The binder covered a patch of methionines and aromatic rings, bordered by lysines, arginines and a glycine-rich loop, on a TfoX N-terminal domain-containing protein from Roseobacteraceae. It was a helical minibinder of 90 residues.

Target sequence: MGPVLLWRGRTGKEMGMAFDEGEAEILRTDLSGLKGLTEKAMFGGLCFFQNGNMIGGVRRAAEGGALMRVGKDNMKAALASDGVTPMVMGGRTMGGYVAVTREALADDLTRTRLLDMALTFTASLPPK

Starting binder: QYLLELAEFFRDAGFVPDEAEDAAYAILREAEKLMREIAALGGNLEDVDEIRRYVEELIEDAEGFNAARRVLKRALRKVERFRRKVERAQ

The predicted pose of the binder on its target:
Amino acid sequence: MGPVLLWRGRTGKEMGMAFDEGEAEILRTDLSGLKGLTEKAMFGGLCFFQNGNMIGGVRRAAEGGALMRVGKDNMKAALASDGVTPMVMGGRTMGGYVAVTREALADDLTRTRLLDMALTFTASLPPK
Amino acid sequence: QYLLELAEFFRDAGFVPDEAEDAAYAILREAEKLMREIAALGGNLEDVDEIRRYVEELIEDAEGFNAARRVLKRALRKVERFRRKVERAQ
């Protein structure tokens, strides 16, 4: 496979089938009843949006766990939790985004704390 | 690290300006990585042109994100320079 196939040859079908449905259901349940909630397959996982603004999502199953859009002002607080690290995409730290291990996502206290940060952040954004 | 996934992220996540800038740098770095890999495999203009197309589309998607657009235009200039090098080597 040539270097272009690293980004040309992958399909959304292959990626969408690779996330953990149980983890997705945990987030779906926690977000139940949120007005303007939608879902979209992204990054080989499943992401959740409020009024067109990403909240976070579950990562592909090979990685496990979640991506949470906590916002730059909440990064220090978010990173204080075990199993929470800065999200890196394309070799760049994405400010305001954290990667959450499978274990941290399964911990109700950690998950609820991170979701509160993410929902507070996305509620501050204009609807899309 | 997928240019297509980064492009989708850029288009759909609902970025604030700082996030768009971070994503633009991620795109620049991924494009640089891909160009090094193309060069290592002997260079292929079709592959370089595919990178160029994605970066051009991202520049259009970055309307309203001045800092991110500047980074993406820098990426495009690097891709165009690399394309000329690959073309001369044929």
């Amino acid at each position: 496979m040539g270097p272009v196939l690293l980004w040309r040859g992958r399909t959304g079908k292959e990626m969408g089938m690779a996330f953990d449905e149980g983890e997705a259901e945990i987030l779906r349940t926690d977000l139940s009843g949120l007005k303007g909630l939608t879902e979209k397959a992204m990054f080989g996982g499943l992401c959740f949006f409020q009024n067109g603004n990403m909240i976070g999502g579950v990562r592909r199953a090979a990685e496990g766990g979640a991506l949470m859009r906590v916002g730059k002002d909440n990064m220090k607080a978010a990173l204080a939790s075990d199993g929470v690290t800065p999200m890196v995409m394309g070799g760049r730290t994405m400010g305001g985004y954290v990667a959450v291990t499978r274990e941290a996502l399964a911990d109700d206290l950690t998950r609820t704390r991170l979701l509160d940060m993410a929902l507070t952040f996305t509620a501050s954004l204009p609807p899309k | 690290q997928y240019l297509l996934e980064l492009a989708e992220f850029f288009r759909d996540a609902g970025f604030v300006p700082d996030e768009a800038e971070d994503a633009a740098y991620a795109i620049l770095r991924e494009a640089e990585k891909l160009m090094r890999e193309i060069a290592a495999l002997g260079g292929n203009l079709e592959d370089v042109d595919e990178i160029r197309r994605y970066v051009e589309e991202l520049i259009e998607d970055a309307e309203g994100f001045n800092a991110a657009r500047r980074v993406l235009k820098r990426a495009l200039r690097k891709v165009e320079r690399f394309r000329r090098k690959v073309e001369r080597a044929q």

All structures here were predicted, and each verdict on binding was computed from them rather than measured. Every round edited the parent sequence, the best design up to that point, and only a variant that outranked it was carried forward.

## Round 1: E8M/D12W

In the binder's first helix, Glu8 grazed target Ala41 and Met42, while Asp12 formed a salt bridge with target Lys40. Predicted engagement of the target by the E8M/D12W variant waned sharply. No reliable pose emerged. Losing the salt bridge may have contributed, but the two edits could not be separated.

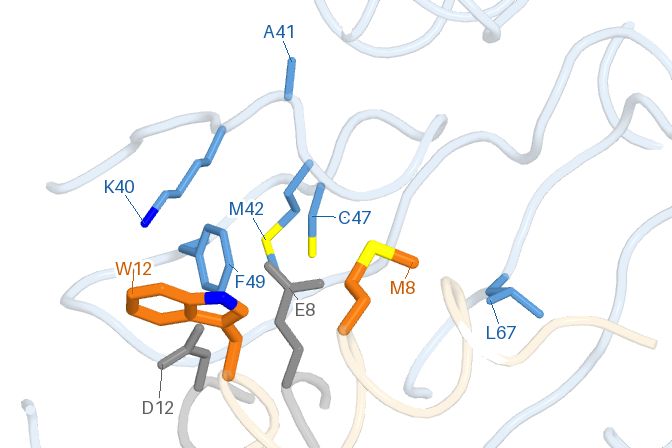
E8M/D12W near target Lys40, Ala41 and Met42, with old side chains gray, new ones orange and target residues blue. The close-ups each come from a single predicted structure, whose polar contacts are dashed; the text follows the consensus of the predictions, so the two can differ.

## Round 2: G14S/I38W

Binder Gly14, in a loop, hydrogen-bonded through its backbone to target Arg69, and binder Ile38 brushed target Val4. Modelled binding by G14S/I38W trailed that of the parent sequence. Neither new residue kept a steady contact. Binder Glu5 lost its salt bridge to target Arg60, and binder Ala13 its backbone hydrogen bond to target Met54, suggesting that the first helix had shifted.

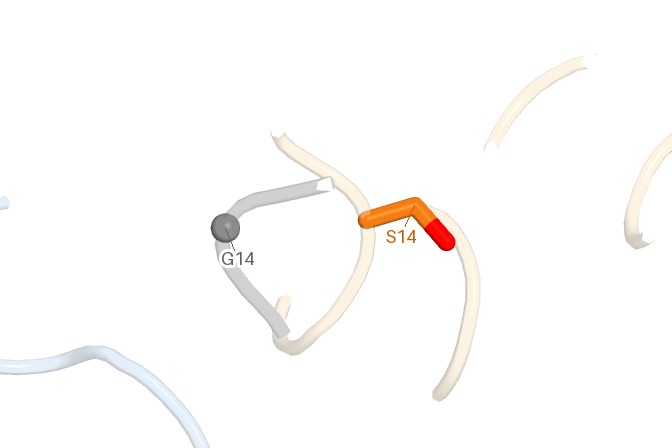
G14S, with the old binder laid onto the new pose and no target residue near enough to draw.

## Round 3: F9Y

Binder Phe9 nestled among target Met42, Phe43, Met54, Met89, Met94 and Tyr97. In this binder, F9Y greatly reduced predicted binding. The variant could not be placed with confidence, probably because a hydroxyl is costly to bury in so nonpolar a pocket.

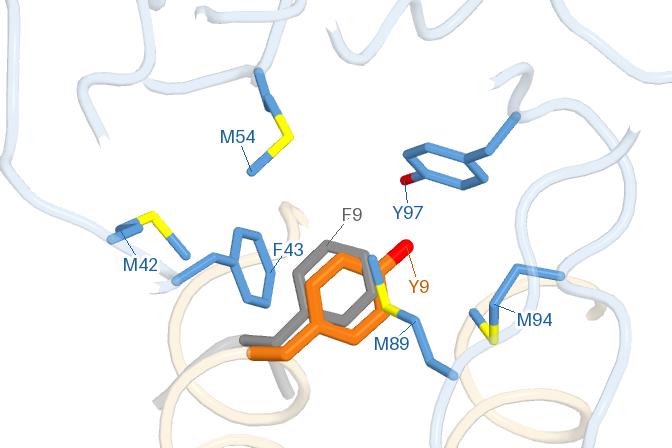
F9Y laid onto the earlier pose, among target Met42, Phe43, Met54, Met89, Met94 and Tyr97.

## Round 4: I38L

Ile38, in the binder's second helix, made only glancing contact with target Val4. According to the structural model, I38L severely decreased binding. No dependable pose remained, a result that so marginal a contact did not explain.

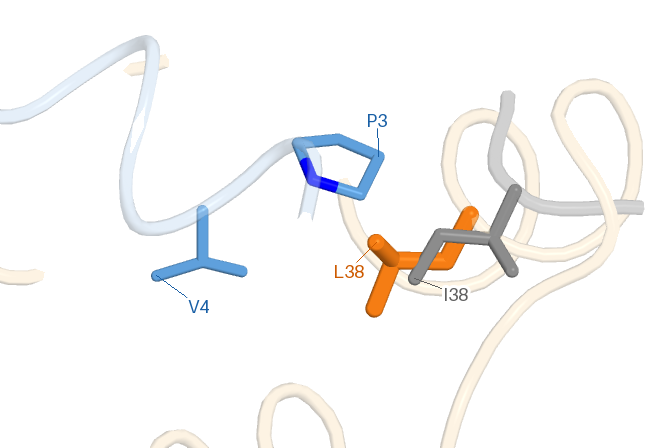
I38L beside target Pro3 and Val4.

## Round 5: E19R

Glu19, in the binder's second helix, formed a salt bridge with target Arg69 and both hydrogen-bonded to and lay against target Tyr97. Computed engagement by E19R fell steeply. The bound arrangement became uncertain, plausibly because the edit turned attraction to Arg69 into repulsion.

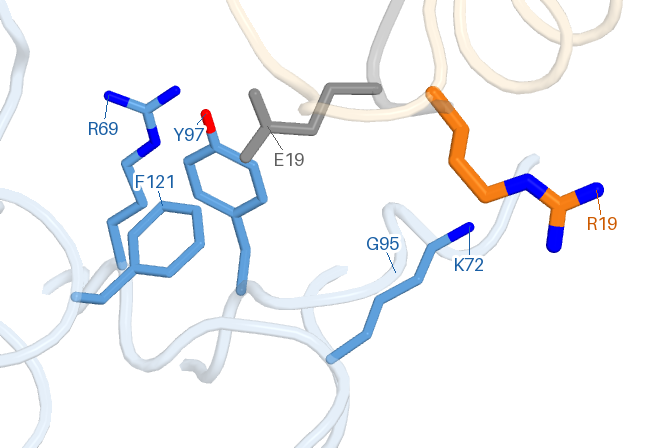
E19R laid onto the earlier pose, near target Arg69, Lys72 and Tyr97.

## Round 6: Y2W/G14Y

Binder Tyr2 rested on target Trp7, and the backbone of binder Gly14 bonded to target Arg69. Predicted binding by Y2W/G14Y lagged far behind that of the parent sequence, with no trustworthy pose. The binder's loop may need glycine's conformational freedom, although neither edit was tested alone.

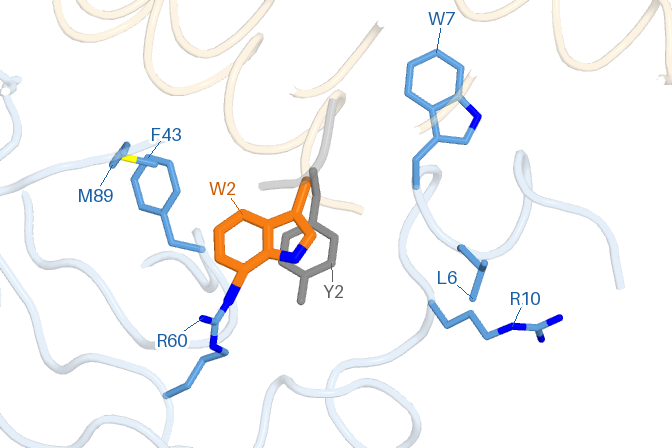
Y2W near target Leu6, Trp7, Phe43 and Met89.

## Round 7: R29N

Arg29, in the binder's second helix, leaned on Gly91 in the target's glycine-rich loop. R29N strongly boosted predicted binding, and the variant became the parent sequence. Asn29 hydrogen-bonded to the backbone of target Gly90, and binder Ala26 now packed against target Met89. A short, neutral amide probably suited this exposed backbone better than a long cation near target Arg92.

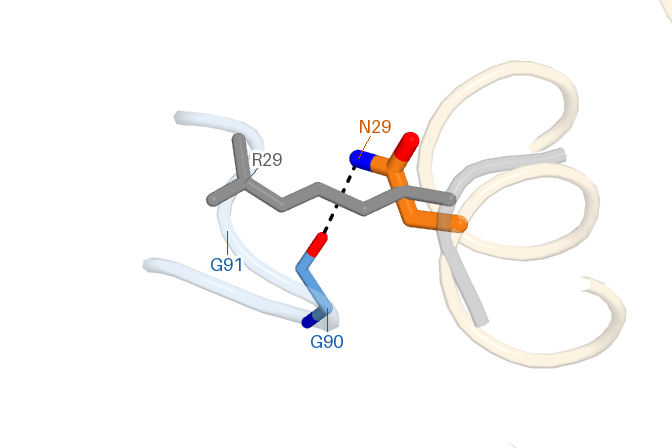
R29N beside target Gly90 and Gly91.

## Round 8: Y25F/R83K

Binder Tyr25 lay against target Arg92, whereas Arg83, in the binder's fourth helix, had no steady target contact. The model indicated that Y25F/R83K greatly decreased binding. Phe25 still met Arg92 and Lys83 stayed off the interface, so the contacts left the loss unexplained.

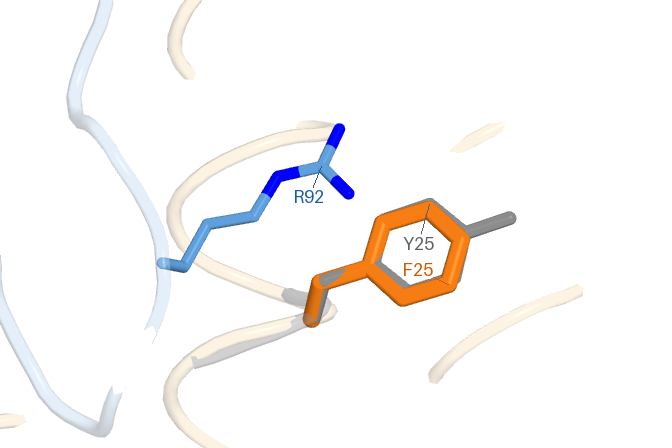
Y25F beside target Arg92.

## Round 9: E5D/D12T

Binder Glu5 packed against target Phe43 and paired with target Arg60, while binder Asp12 paired with target Lys40. Predicted engagement by E5D/D12T dropped sharply. Asp5 kept only the packing, and Thr12 merely skimmed the target. Binder Glu8 picked up target Lys40 and Met42, which apparently failed to offset the lost salt bridges.

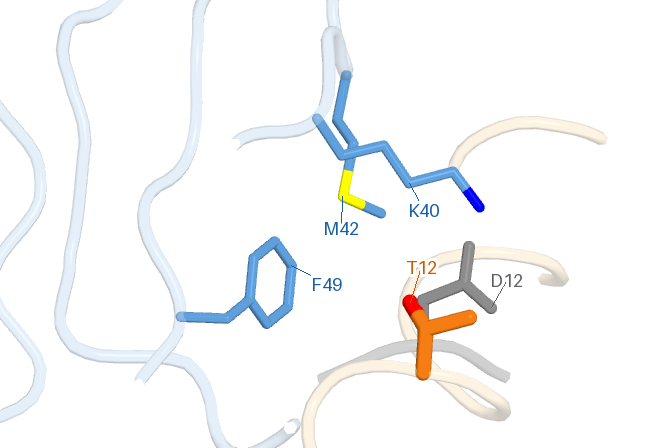
D12T near target Lys40, Met42 and Phe49.

## Round 10: D12L

Binder Asp12, the salt-bridge partner of target Lys40, was next changed alone. Computed binding by D12L fell far short of that of the parent sequence. Leu12 packed against target Lys40 and Met42, and binder Phe9 reached target Leu67. However, binder Ala13 lost its backbone bond to target Met54, and binder Ala26 left target Met89. Added nonpolar contact seemed a poor substitute for the charge pair.

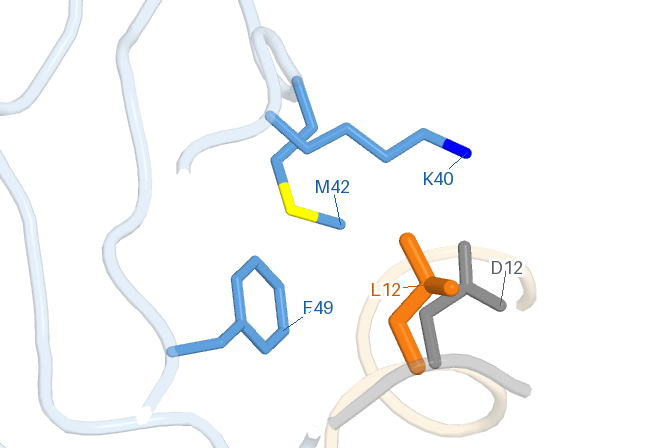
D12L near target Lys40, Met42 and Phe49.

## Round 11: A26S

The methyl group of binder Ala26 sat against target Met89. In this binder, A26S drastically reduced expected binding. No credible pose was found. Serine may have been too polar for the methionine, and it also favors helices less than alanine does.

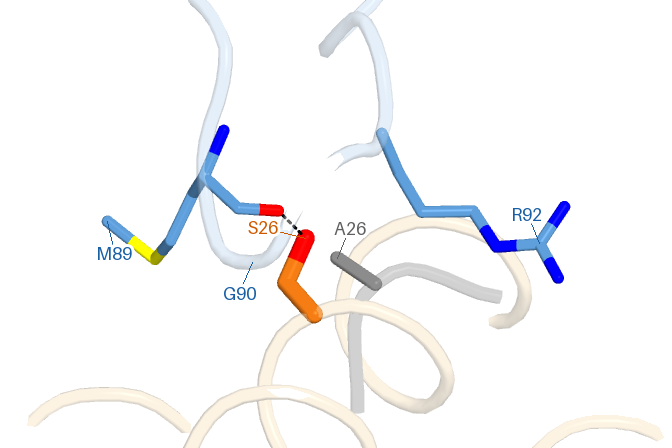
A26S near target Met89, Gly90 and Arg92.

## Round 12: Y54L

Tyr54, in the binder's third helix, packed against target Trp7. According to the structural model, Y54L increased binding, and the edit joined the parent sequence. Leu54 only brushed target Leu5, and binder Glu50 left target Trp7, but binder Glu8 gained a salt bridge to target Lys40 and packing with target Met42. The smaller side chain may have let the binder settle better elsewhere.

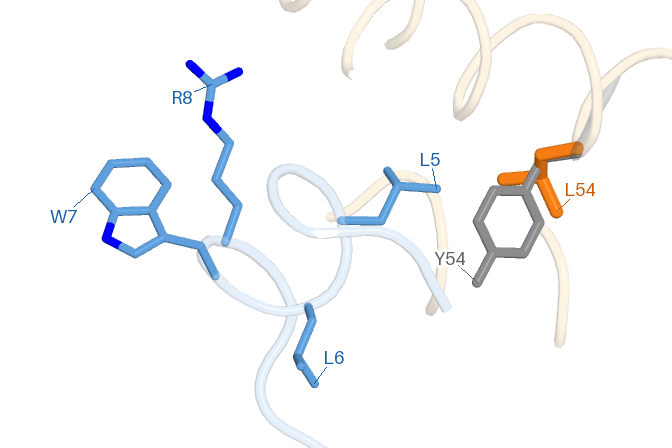
Y54L near target Leu5, Leu6, Trp7 and Arg8.

## Round 13: F9W/N29Q

Binder Phe9 filled the methionine-rich pocket, and binder Asn29 bonded to the backbone of target Gly90. Modelled engagement by F9W/N29Q weakened greatly. Trp9 stayed in the pocket but lost target Met42, Gln29 lacked the hydrogen bond, and binder Glu8 lost its salt bridge to target Lys40. Either replacement may have been too large for its site.

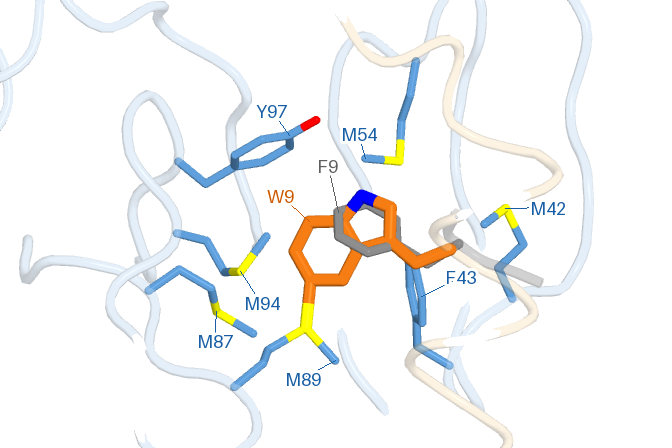
F9W among target Met42, Phe43, Met54, Met89, Met94 and Tyr97.

## Round 14: E19F

Binder Glu19 still paired with target Arg69 and rested on target Tyr97. Predicted binding by E19F trailed that of the parent sequence by a wide margin. No convincing complex formed, presumably because an aromatic ring could not replace the carboxylate.

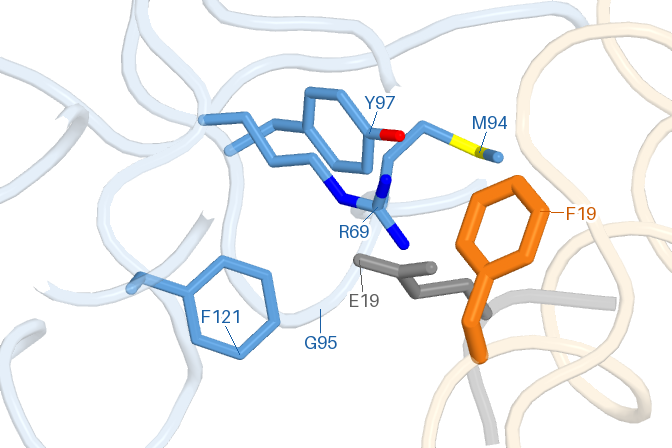
E19F near target Arg69, Met94 and Tyr97.

## Round 15: Y25R

The ring of binder Tyr25 lay against target Arg92. Y25R reduced computed binding. Arg25 preserved the packing but brought two positive charges close together, a likely source of repulsion.

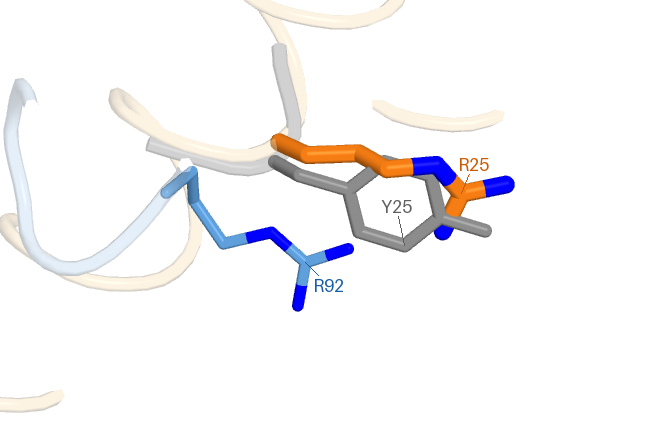
Y25R beside target Arg92.

## Round 16: Y2Q/E19L

Binder Tyr2 had no steady target contact at this stage, while binder Glu19 engaged target Arg69 and Tyr97. In the model, Y2Q/E19L sharply decreased binding. Gln2 grazed target Met89 and Gly90, and Leu19 packed against target Met94 and Tyr97. Binder Ala13 parted from target Met54, and binder Asp22 stopped packing against target Arg92. Given rounds 5 and 14, the missing salt bridge to Arg69 was the likelier cause.

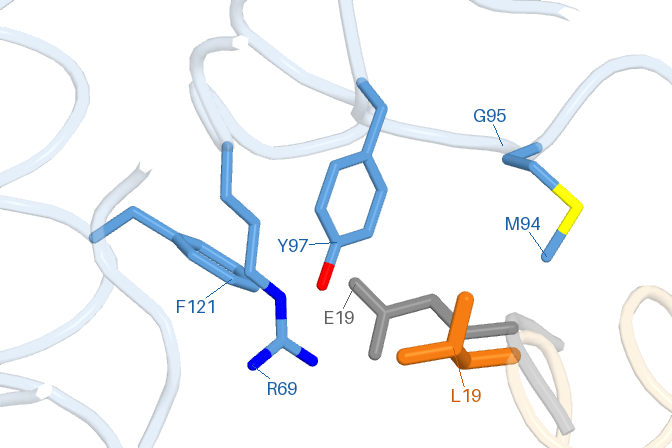
E19L near target Arg69, Met94 and Tyr97.

## Round 17: L54D

Binder Leu54 made light contact with target Leu5. Predicted engagement by L54D waned steeply, leaving no reliable pose. Tyrosine and leucine had both been accommodated, so a charge may have been unwelcome beside this nonpolar stretch of target, or may have unsettled the binder's helix.

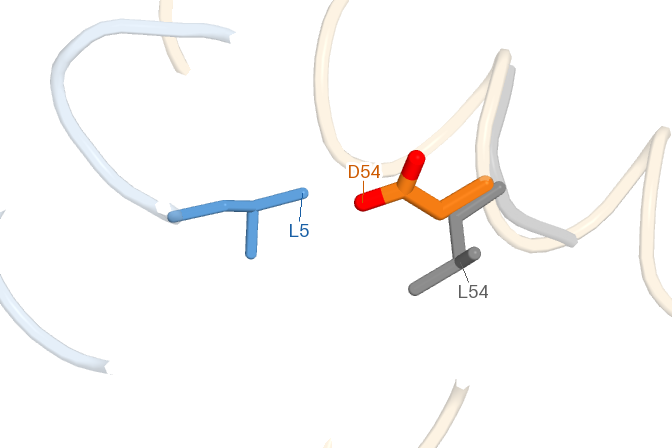
L54D laid onto the earlier pose, beside target Leu5.

## Round 18: Q1S/F15L

Binder Gln1 had no steady target contact, and Phe15, in the binder's loop, skimmed target Arg69 and Tyr97. Modelled binding by Q1S/F15L surpassed that of the parent sequence, and both edits were kept. Ser1 grazed target Leu6 and Gly9, while Leu15 retained the same light contacts. Binder Leu6 gained packing with target Phe43, and binder Ala23 with target Met94, suggesting a closer fit that could not be credited to either edit alone.

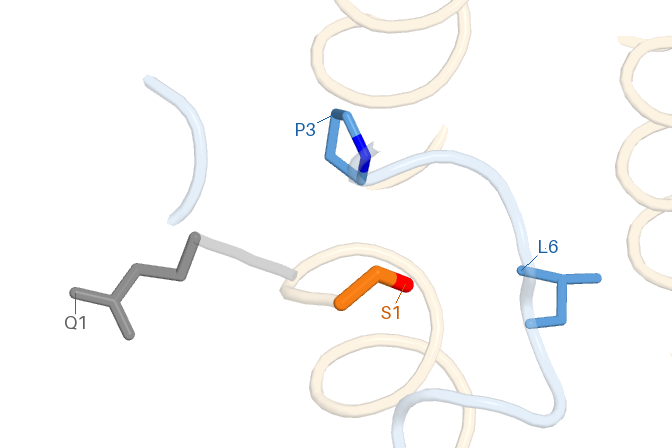
Q1S near target Pro3 and Leu6, with the old binder laid onto the new pose.

## What the target favored

The best design carried Q1S/F15L/R29N/Y54L. Its predicted binding far exceeded that of the start, and its interface was modelled with confidence.

Final binder: SYLLELAEFFRDAGLVPDEAEDAAYAILNEAEKLMREIAALGGNLEDVDEIRRLVEELIEDAEGFNAARRVLKRALRKVERFRRKVERAQ

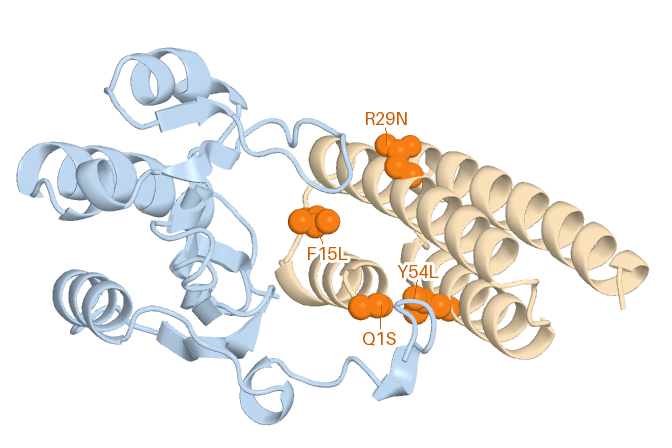
The final complex, with the target pale blue, the binder pale orange and side chains that differ from the start as orange spheres.

The predictions favored a nonpolar center ringed by acids. Binder Phe9 occupied the target's methionine-rich pocket, supported by binder Leu6, Ala13, Ala23 and Ala26. Around it, the binder's Glu5 paired with target Arg60, its Glu8 and Asp12 with Lys40, its Asp18 with Lys72, its Glu19 with Arg69 and its Asp22 with Arg92. Among these acids, single edits supported the need for Asp12 and Glu19.

The models also preferred a short amide at binder position 29, tyrosine at 25, isoleucine at 38 and leucine at 54, with the backbone hydrogen bonds of binder Ala13 and Gly14 intact. They disfavored hydroxyls at binder positions 9 and 26, positive charge at 19, 25 and 29, aspartate at 54, and trading the salt bridges at 12 and 19 for nonpolar bulk.